Biochemist: The target is a putative pre-16S rRNA nuclease from the Parcubacteria group, and its site poses a mixed problem. An oily patch of leucines, alanines and a phenylalanine sits among arginines, lysines, aspartates and serines. A binder has to cover the grease and still give the charged and polar groups suitable partners. These are the two chains.

Target sequence: MRYLGIDYGAKRIGVALSDQGGRIAFPKKVISNKGRKTLHSVAMFCDKEKVNAIVLGQSLDYKGKANPIQVAIANWKSKIENLTGLPVHYQSEILTSALAKRSTAKANIDSSAAALILQAYLDKL

Starting binder, 67 residues: PPPTPEELRFRRQLVSLAKRIMKHPEATPEFKENLKEYAEEVAENMGGAPEFQAELERIYAEARRQQ

Predicted structure:
């Protein structure tokens, strides 16, 4: 069973992909977030790579309440579920969000963040 | 400054992933380089940075010996 990991951001989306057995997450790519165009690009990628499920990073505050980016994440989740027919699972990343605030924006690190999100989910299976 | 318990848990997860990818036969040089770059960025912004960076270098060195 192959999994796709997503680190959703307003400007960029990090993409990770598991091996065929769903055991190890690999950073794959970063794509610009162009709304509907990017949504379709991810759906095509899922088909090409034979993805069976999507793991989507969830950003919650310390009280578990959704912040503005989580609203966009939830909307994106619904859209990708409808477009692909694939199950989408949340993986909480409160610690990752805190570390991202300490880190300066660097190009192409989002795919590794996606891999860490995905690996955390896979390790719980 | 020393790492928080939350930072230590995150470091452990990242170290575990690095060990798996750096030795994995299906990991391309591009995937390995991407992960190294991310890990170094995280290490620079986490408590216990020199200690964490040293641990990462041991992982990289071990992977090189197995190639």

Structural biologist: Keep in mind that the structures and the effects on binding are both computed. They are a model's reasonable guesses, and nothing here has been measured. The starting binder is the current lead until a mutant beats it.

Biochemist: The first mutant carries L17F and R20K, both in the binder's helix 1. L17 packs against the target's A115, L116 and Q119, while R20 packs on its I24 and forms a salt bridge with its D123. Are these swaps harmful or helpful?

Structural biologist: Neither, by the prediction, so the lead stays. F17 covers the same three target residues, and K20 keeps both of R20's contacts, although the pose shifts. The likely reason is that each swap preserves character: oily for oily, positive for positive.

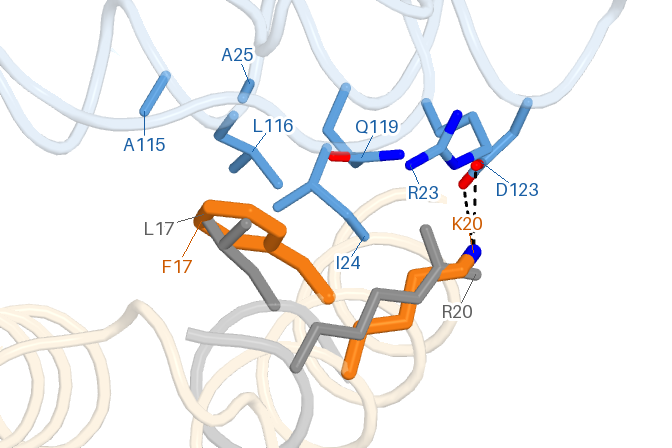
Close-up of L17F and R20K, with the old side chains gray, the new ones orange and the target's residues blue, including I24, A115, L116, Q119 and D123. Each close-up shows one of several predicted models, with close polar atoms joined by dashes; a bond that most other predictions lack is treated as absent in the text.

Biochemist: Next, L17I with E37K. L17 is the same leucine on the target's A115, L116 and Q119, and E37, in helix 2, only grazes the target's A107. Does this pair strengthen the binder's hold?

Structural biologist: No, predicted binding gets weaker, and the lead is unchanged. The model doesn't settle on a placement, so there are no new contacts to read. Isoleucine is as oily as leucine but branches closer to the backbone, which may suit this spot less well. E37K could also share the blame.

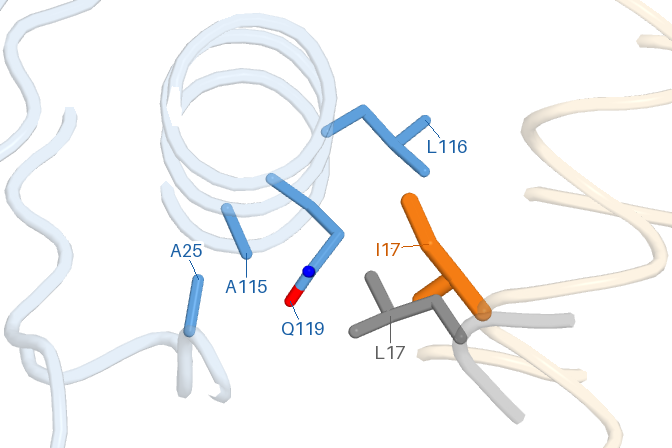
Close-up of L17I near the target's A115, L116 and Q119.

Biochemist: Now four swaps: R20M, I21V, Y38Q and E41K. R20 holds the target's I24 and D123, and I21 packs on its F26. In helix 2, Y38 lies on the target's S112 and A113, and E41 pairs with its K106. What happens to binding?

Structural biologist: It probably deteriorates, and by a large margin, so the lead stays. Again there is no reliable pose. One plausible reason is charge: M20 can't pair with the target's D123, and K41 would meet K106 with a like charge. The four swaps can't be separated.

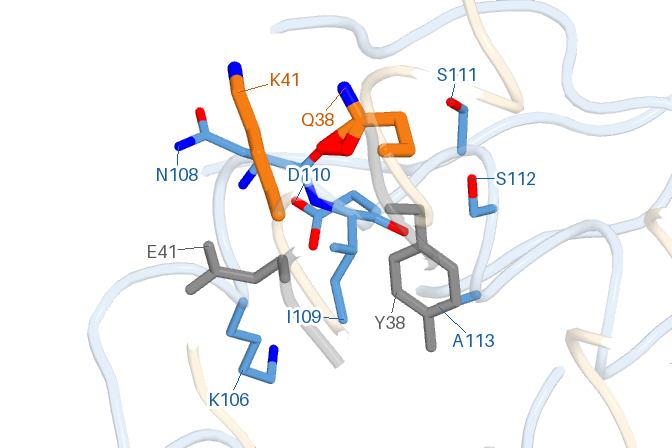
Close-up of Y38Q and E41K, with the target's K106, S112 and A113 among the residues drawn.

Biochemist: Rate F10Y with N34S: helps, hurts, or neutral? F10, in helix 1, packs on the target's L95, L99 and L116. N34, in helix 2, packs on its P27 and hydrogen-bonds with N108, S111 and S112.

Structural biologist: Neutral, as modelled, and the lead holds. Y10 keeps the target's L99 and L116 but loses L95. S34 gives up P27 yet keeps the hydrogen bonds, presumably because serine, like asparagine, is small and polar.

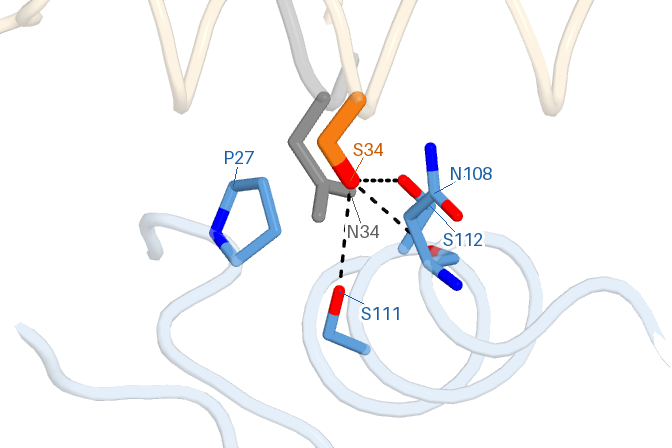
Close-up of N34S beside the target's P27, N108, S111 and S112.

Biochemist: Tell me whether Y38N and E41M together affect binding. In the lead, Y38 touches the target's S112 and A113, and E41 has its salt bridge with K106.

Structural biologist: They don't appear to, in the model's estimate, so the lead remains. N38 now packs on the target's N108, and M41 on its K106 and N108. The salt bridge is gone, but M41 still makes contact there, which may be compensation enough.

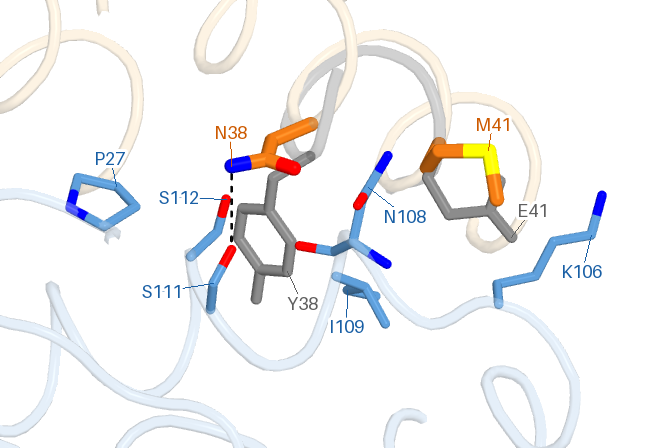
Close-up of Y38N and E41M, with the old binder laid onto the new pose, near the target's K106, N108 and S112.

Biochemist: Another foursome: R9E, N34T, K36R and E41S. N34 and E41 have the contacts already described, while R9 and K36 have no steady ones. Harmful or helpful?

Structural biologist: Neither, apparently, on the computed ranking, and the lead stands. E9 packs on the target's I94. T34 keeps P27 and the backbone hydrogen bond to S112 but loses the side-chain ones. R36 still touches nothing steadily, and S41 makes only marginal contact. Since E41's salt bridge is lost here too, it seems to be worth little.

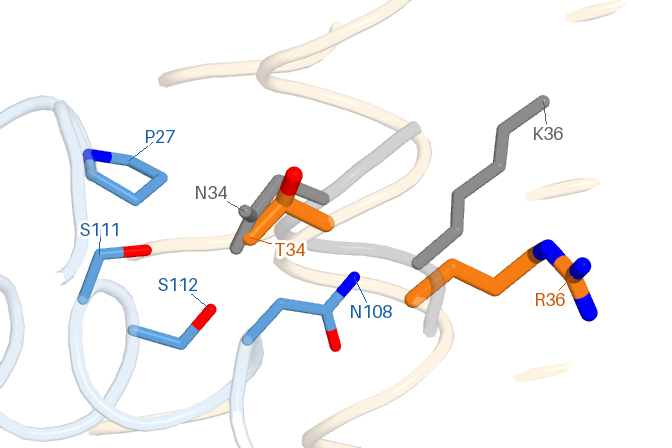
Close-up of N34T and K36R, with the target's P27, N108, S111 and S112.

Biochemist: Do F31L and N45Q strengthen the hold? Both lie in helix 2. F31 packs on the target's F26, P27 and K28, while N45 packs on R102 and hydrogen-bonds to it through its backbone.

Structural biologist: No, the model expects weaker binding, and the lead stays. It gives no dependable pose, so the contacts don't explain the loss or say which swap causes it.

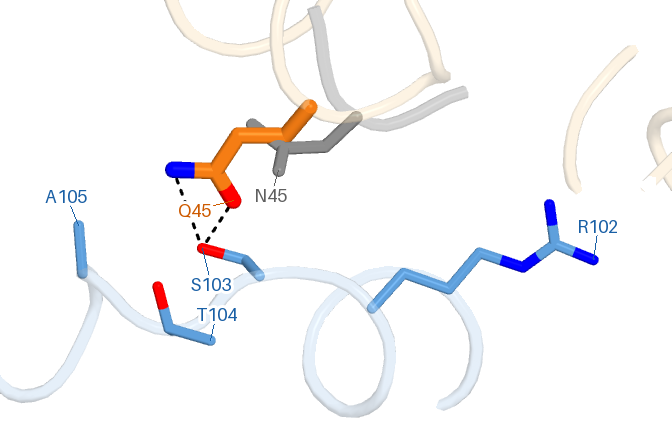
Close-up of N45Q, with the target's R102, S103, T104 and A105.

Biochemist: What happens with L17V and A27R? L17 is back on the target's A115, L116 and Q119, and A27, in the loop after helix 1, just brushes its F26.

Structural biologist: Binding probably deteriorates, so the lead is kept. The pose is uncertain once more. Valine is smaller than leucine and may fill the oily patch less well, but A27R also puts a charge beside the target's F26. Either could be responsible.

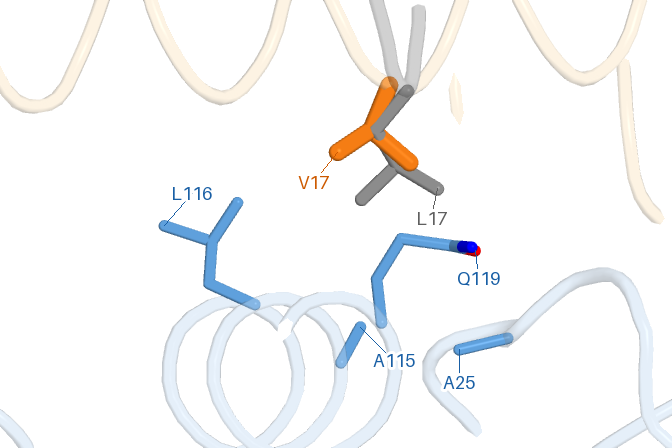
Close-up of L17V near the target's A115, L116 and Q119.

Biochemist: Rate H24D with N34Y. H24, in that same loop, packs on the target's I24 and F26, and N34 is the hydrogen-bonding residue next to P27, N108, S111 and S112.

Structural biologist: Hurts, according to the prediction, and the lead doesn't change. No trustworthy pose emerges. Tyrosine is much bulkier than asparagine and may not fit, while D24 would set a negative charge against oily residues. The pair leaves the two effects tangled.

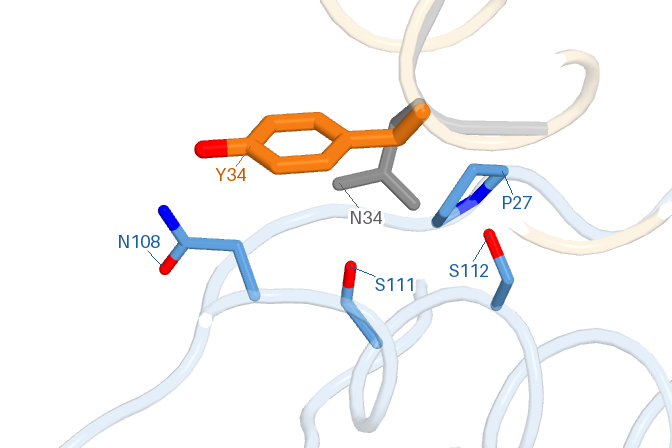
Close-up of N34Y, laid onto the earlier design's pose, with the target's P27, N108, S111 and S112.

Biochemist: Do N34R and Y38E affect binding? They replace the same N34 and the Y38 that lies on the target's S112 and A113.

Structural biologist: They don't appear to, in the computed ranking, so the lead stays. The pose shifts. R34's side chain hydrogen-bonds to the backbone of the target's P27 and K28, and E38 hydrogen-bonds to S111 and S112. These new polar contacts may offset the ones lost.

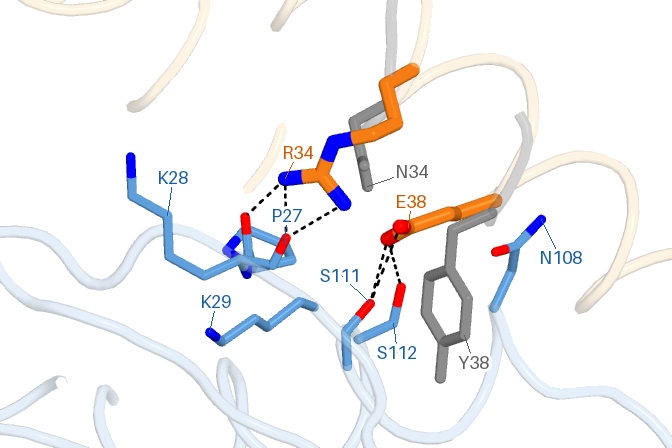
Close-up of N34R and Y38E, with the old binder laid onto the new pose, near the target's P27, K28, S111 and S112.

Biochemist: Now F31A with L35I, both in helix 2. F31 packs on the target's F26, P27 and K28, and L35 scarcely meets S112. Harmful or helpful?

Structural biologist: Helpful, and by a large predicted margin, so this mutant becomes the current lead. Oddly, A31 and I35 both make only slight contact. R20 gains a hydrogen bond to the backbone of the target's R23, but the contacts don't account for so large a gain, and the swaps aren't separated.

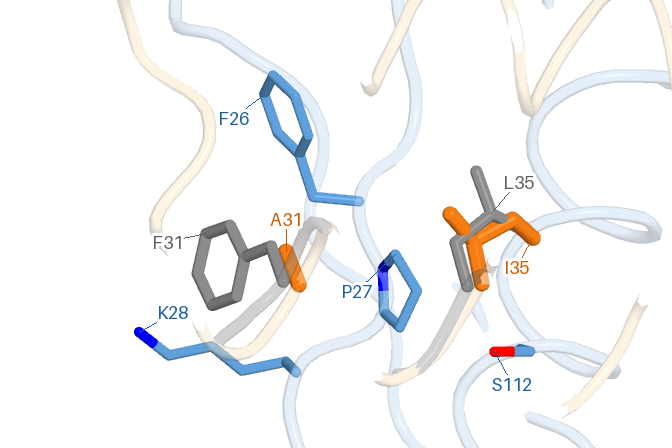
Close-up of F31A and L35I, with the target's F26, P27, K28 and S112.

Biochemist: On that new lead, do Q13R and G47P strengthen the hold? Q13, in helix 1, barely reaches the target's L116, and G47, in a loop, touches nothing.

Structural biologist: No, predicted binding stays roughly where it was, and so does the lead. R13 forms a salt bridge with the target's E93, as opposite charges can, but it brings no visible benefit. P47 makes no contact.

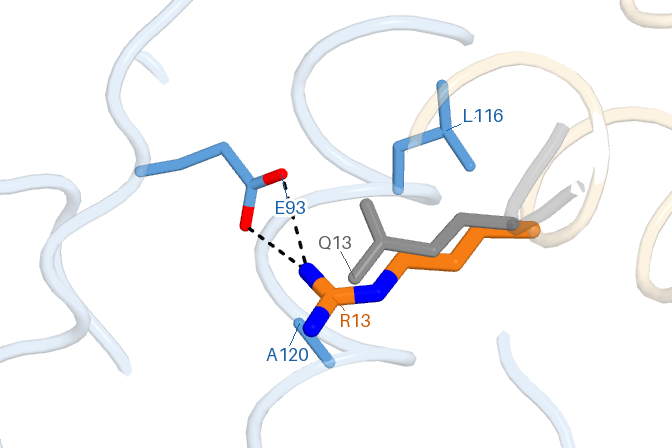
Close-up of Q13R near the target's E93, L116 and A120.

Biochemist: What happens when Q13R comes with N34S, N45S and Y60F? In this lead N34 packs on the target's P27 and hydrogen-bonds to S112 through its backbone. N45 packs on R102, and Y60, in helix 3, is away from the target.

Structural biologist: Binding probably improves, and this mutant takes over as the lead. R13 again pairs with the target's E93, S34 keeps both of N34's contacts, S45 barely touches R102, and F60 touches nothing. The contacts don't show where the gain comes from. Q13R was level alongside G47P, so it may not be the source.

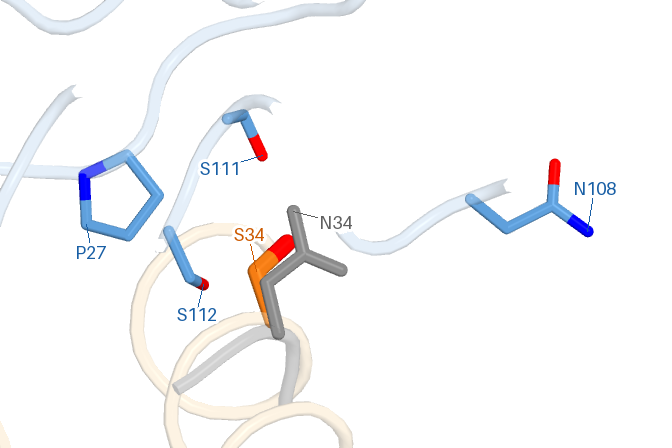
Close-up of N34S, with the target's P27, N108, S111 and S112.

Biochemist: Rate R13T with A27K. R13 now has its salt bridge with the target's E93, and A27 packs on F26.

Structural biologist: Hurts, and badly, in the model's view, so the lead is kept. T13 packs on the target's L116 and Q119 instead, and K27 loses F26 altogether. A charged lysine is probably a poor neighbor for that aromatic ring, though R13T may contribute.

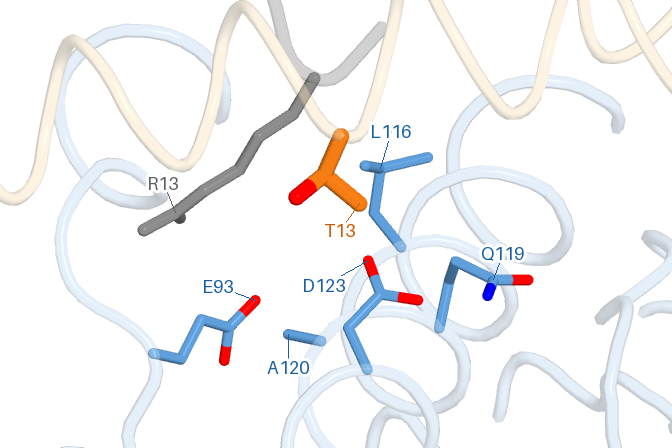
Close-up of R13T, with the target's E93, L116 and Q119.

Biochemist: Do R9E and M22Q affect binding? Both are in helix 1, and neither old residue has a steady contact.

Structural biologist: They don't appear to, as predicted, and the lead stays. E9 and Q22 touch nothing steadily either, which fits a level result. R13's salt bridge with the target's E93 disappears, at no evident cost.

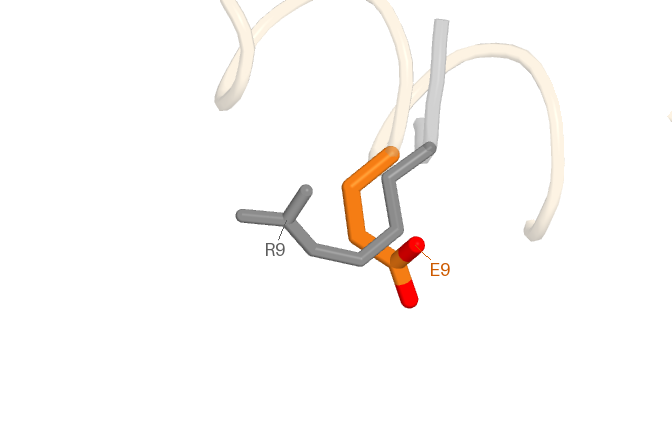
Close-up of R9E, with no target residue close enough to be drawn.

Biochemist: And R9E with G47P, again two positions without steady contacts? Harmful or helpful?

Structural biologist: Neither, by the model's reckoning, so there is no change of lead. E9 and P47 also stay clear of the target, which probably explains why little happens.

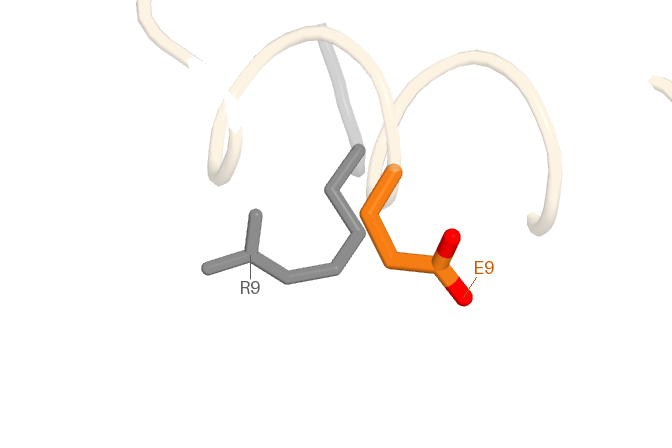
Close-up of R9E in the mutant that also carries G47P, with no target residue close enough to be drawn.

Biochemist: Does R9E strengthen the hold when it is paired with E37R? E37, in helix 2, has no steady contact in this lead.

Structural biologist: Yes, predicted binding strengthens, and this mutant becomes the lead. Yet E9 only grazes the target's L95, R37 touches nothing, and R13's salt bridge is lost again. The contacts don't explain the gain. R9E was level with two other partners, so E37R or the combination is the likelier source.

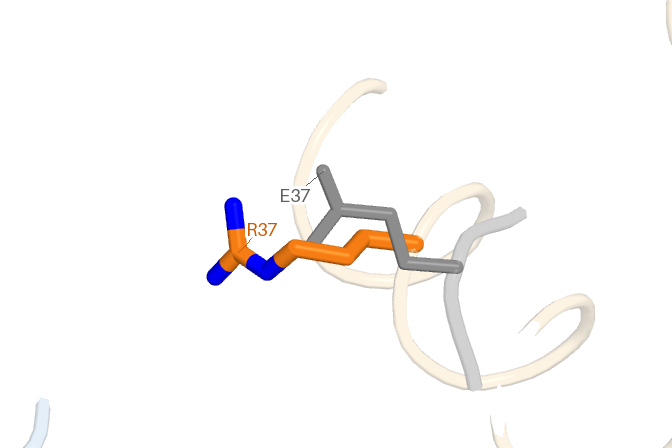
Close-up of E37R, with no target residue close enough to be drawn.

Biochemist: So which design finishes best?

Structural biologist: That same mutant, predicted to be far better than the start. It carries R9E, Q13R, F31A, N34S, L35I, E37R, N45S and Y60F.

Final binder: PPPTPEELEFRRRLVSLAKRIMKHPEATPEAKESIKRYAEEVAESMGGAPEFQAELERIFAEARRQQ

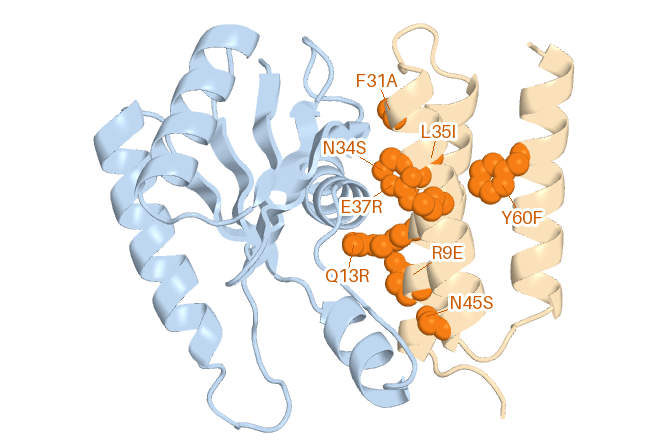
The whole final complex, with the target pale blue, the binder pale orange and the side chains that differ from the start shown as orange spheres.

Biochemist: What does this target want from a binder, then?

Structural biologist: The predictions favor an oily core on helix 1. F10 covers the target's L95, L99 and L116, L17 covers A115, L116 and Q119, and I21 covers F26 and P27. Tyrosine at 10 and phenylalanine at 17 look tolerable, while isoleucine and valine at 17 appear only in weaker mutants.

Biochemist: And the charges?

Structural biologist: Keep E7 facing the target's R102, and a positive residue at 20, where lysine also holds level. E41 seems replaceable by methionine or serine, but lysine there appears only in a much weaker mutant.

Biochemist: What about the loop and helix 2?

Structural biologist: Keep H24 and a small A27 against the target's F26, since the mutants with aspartate at 24, or lysine or arginine at 27, all fare worse. Position 34 suits a small polar residue such as serine, close to P27, S111 and S112; tyrosine is a risk. Alanine at 31 comes with the largest gain, though always together with I35. Y38 makes broad contact in the final design, yet asparagine and glutamate there came out level in their pairs.

Biochemist: So contact alone is no sure guide?

Structural biologist: No. Some predicted gains come with swaps that barely meet the target, and their cause remains open.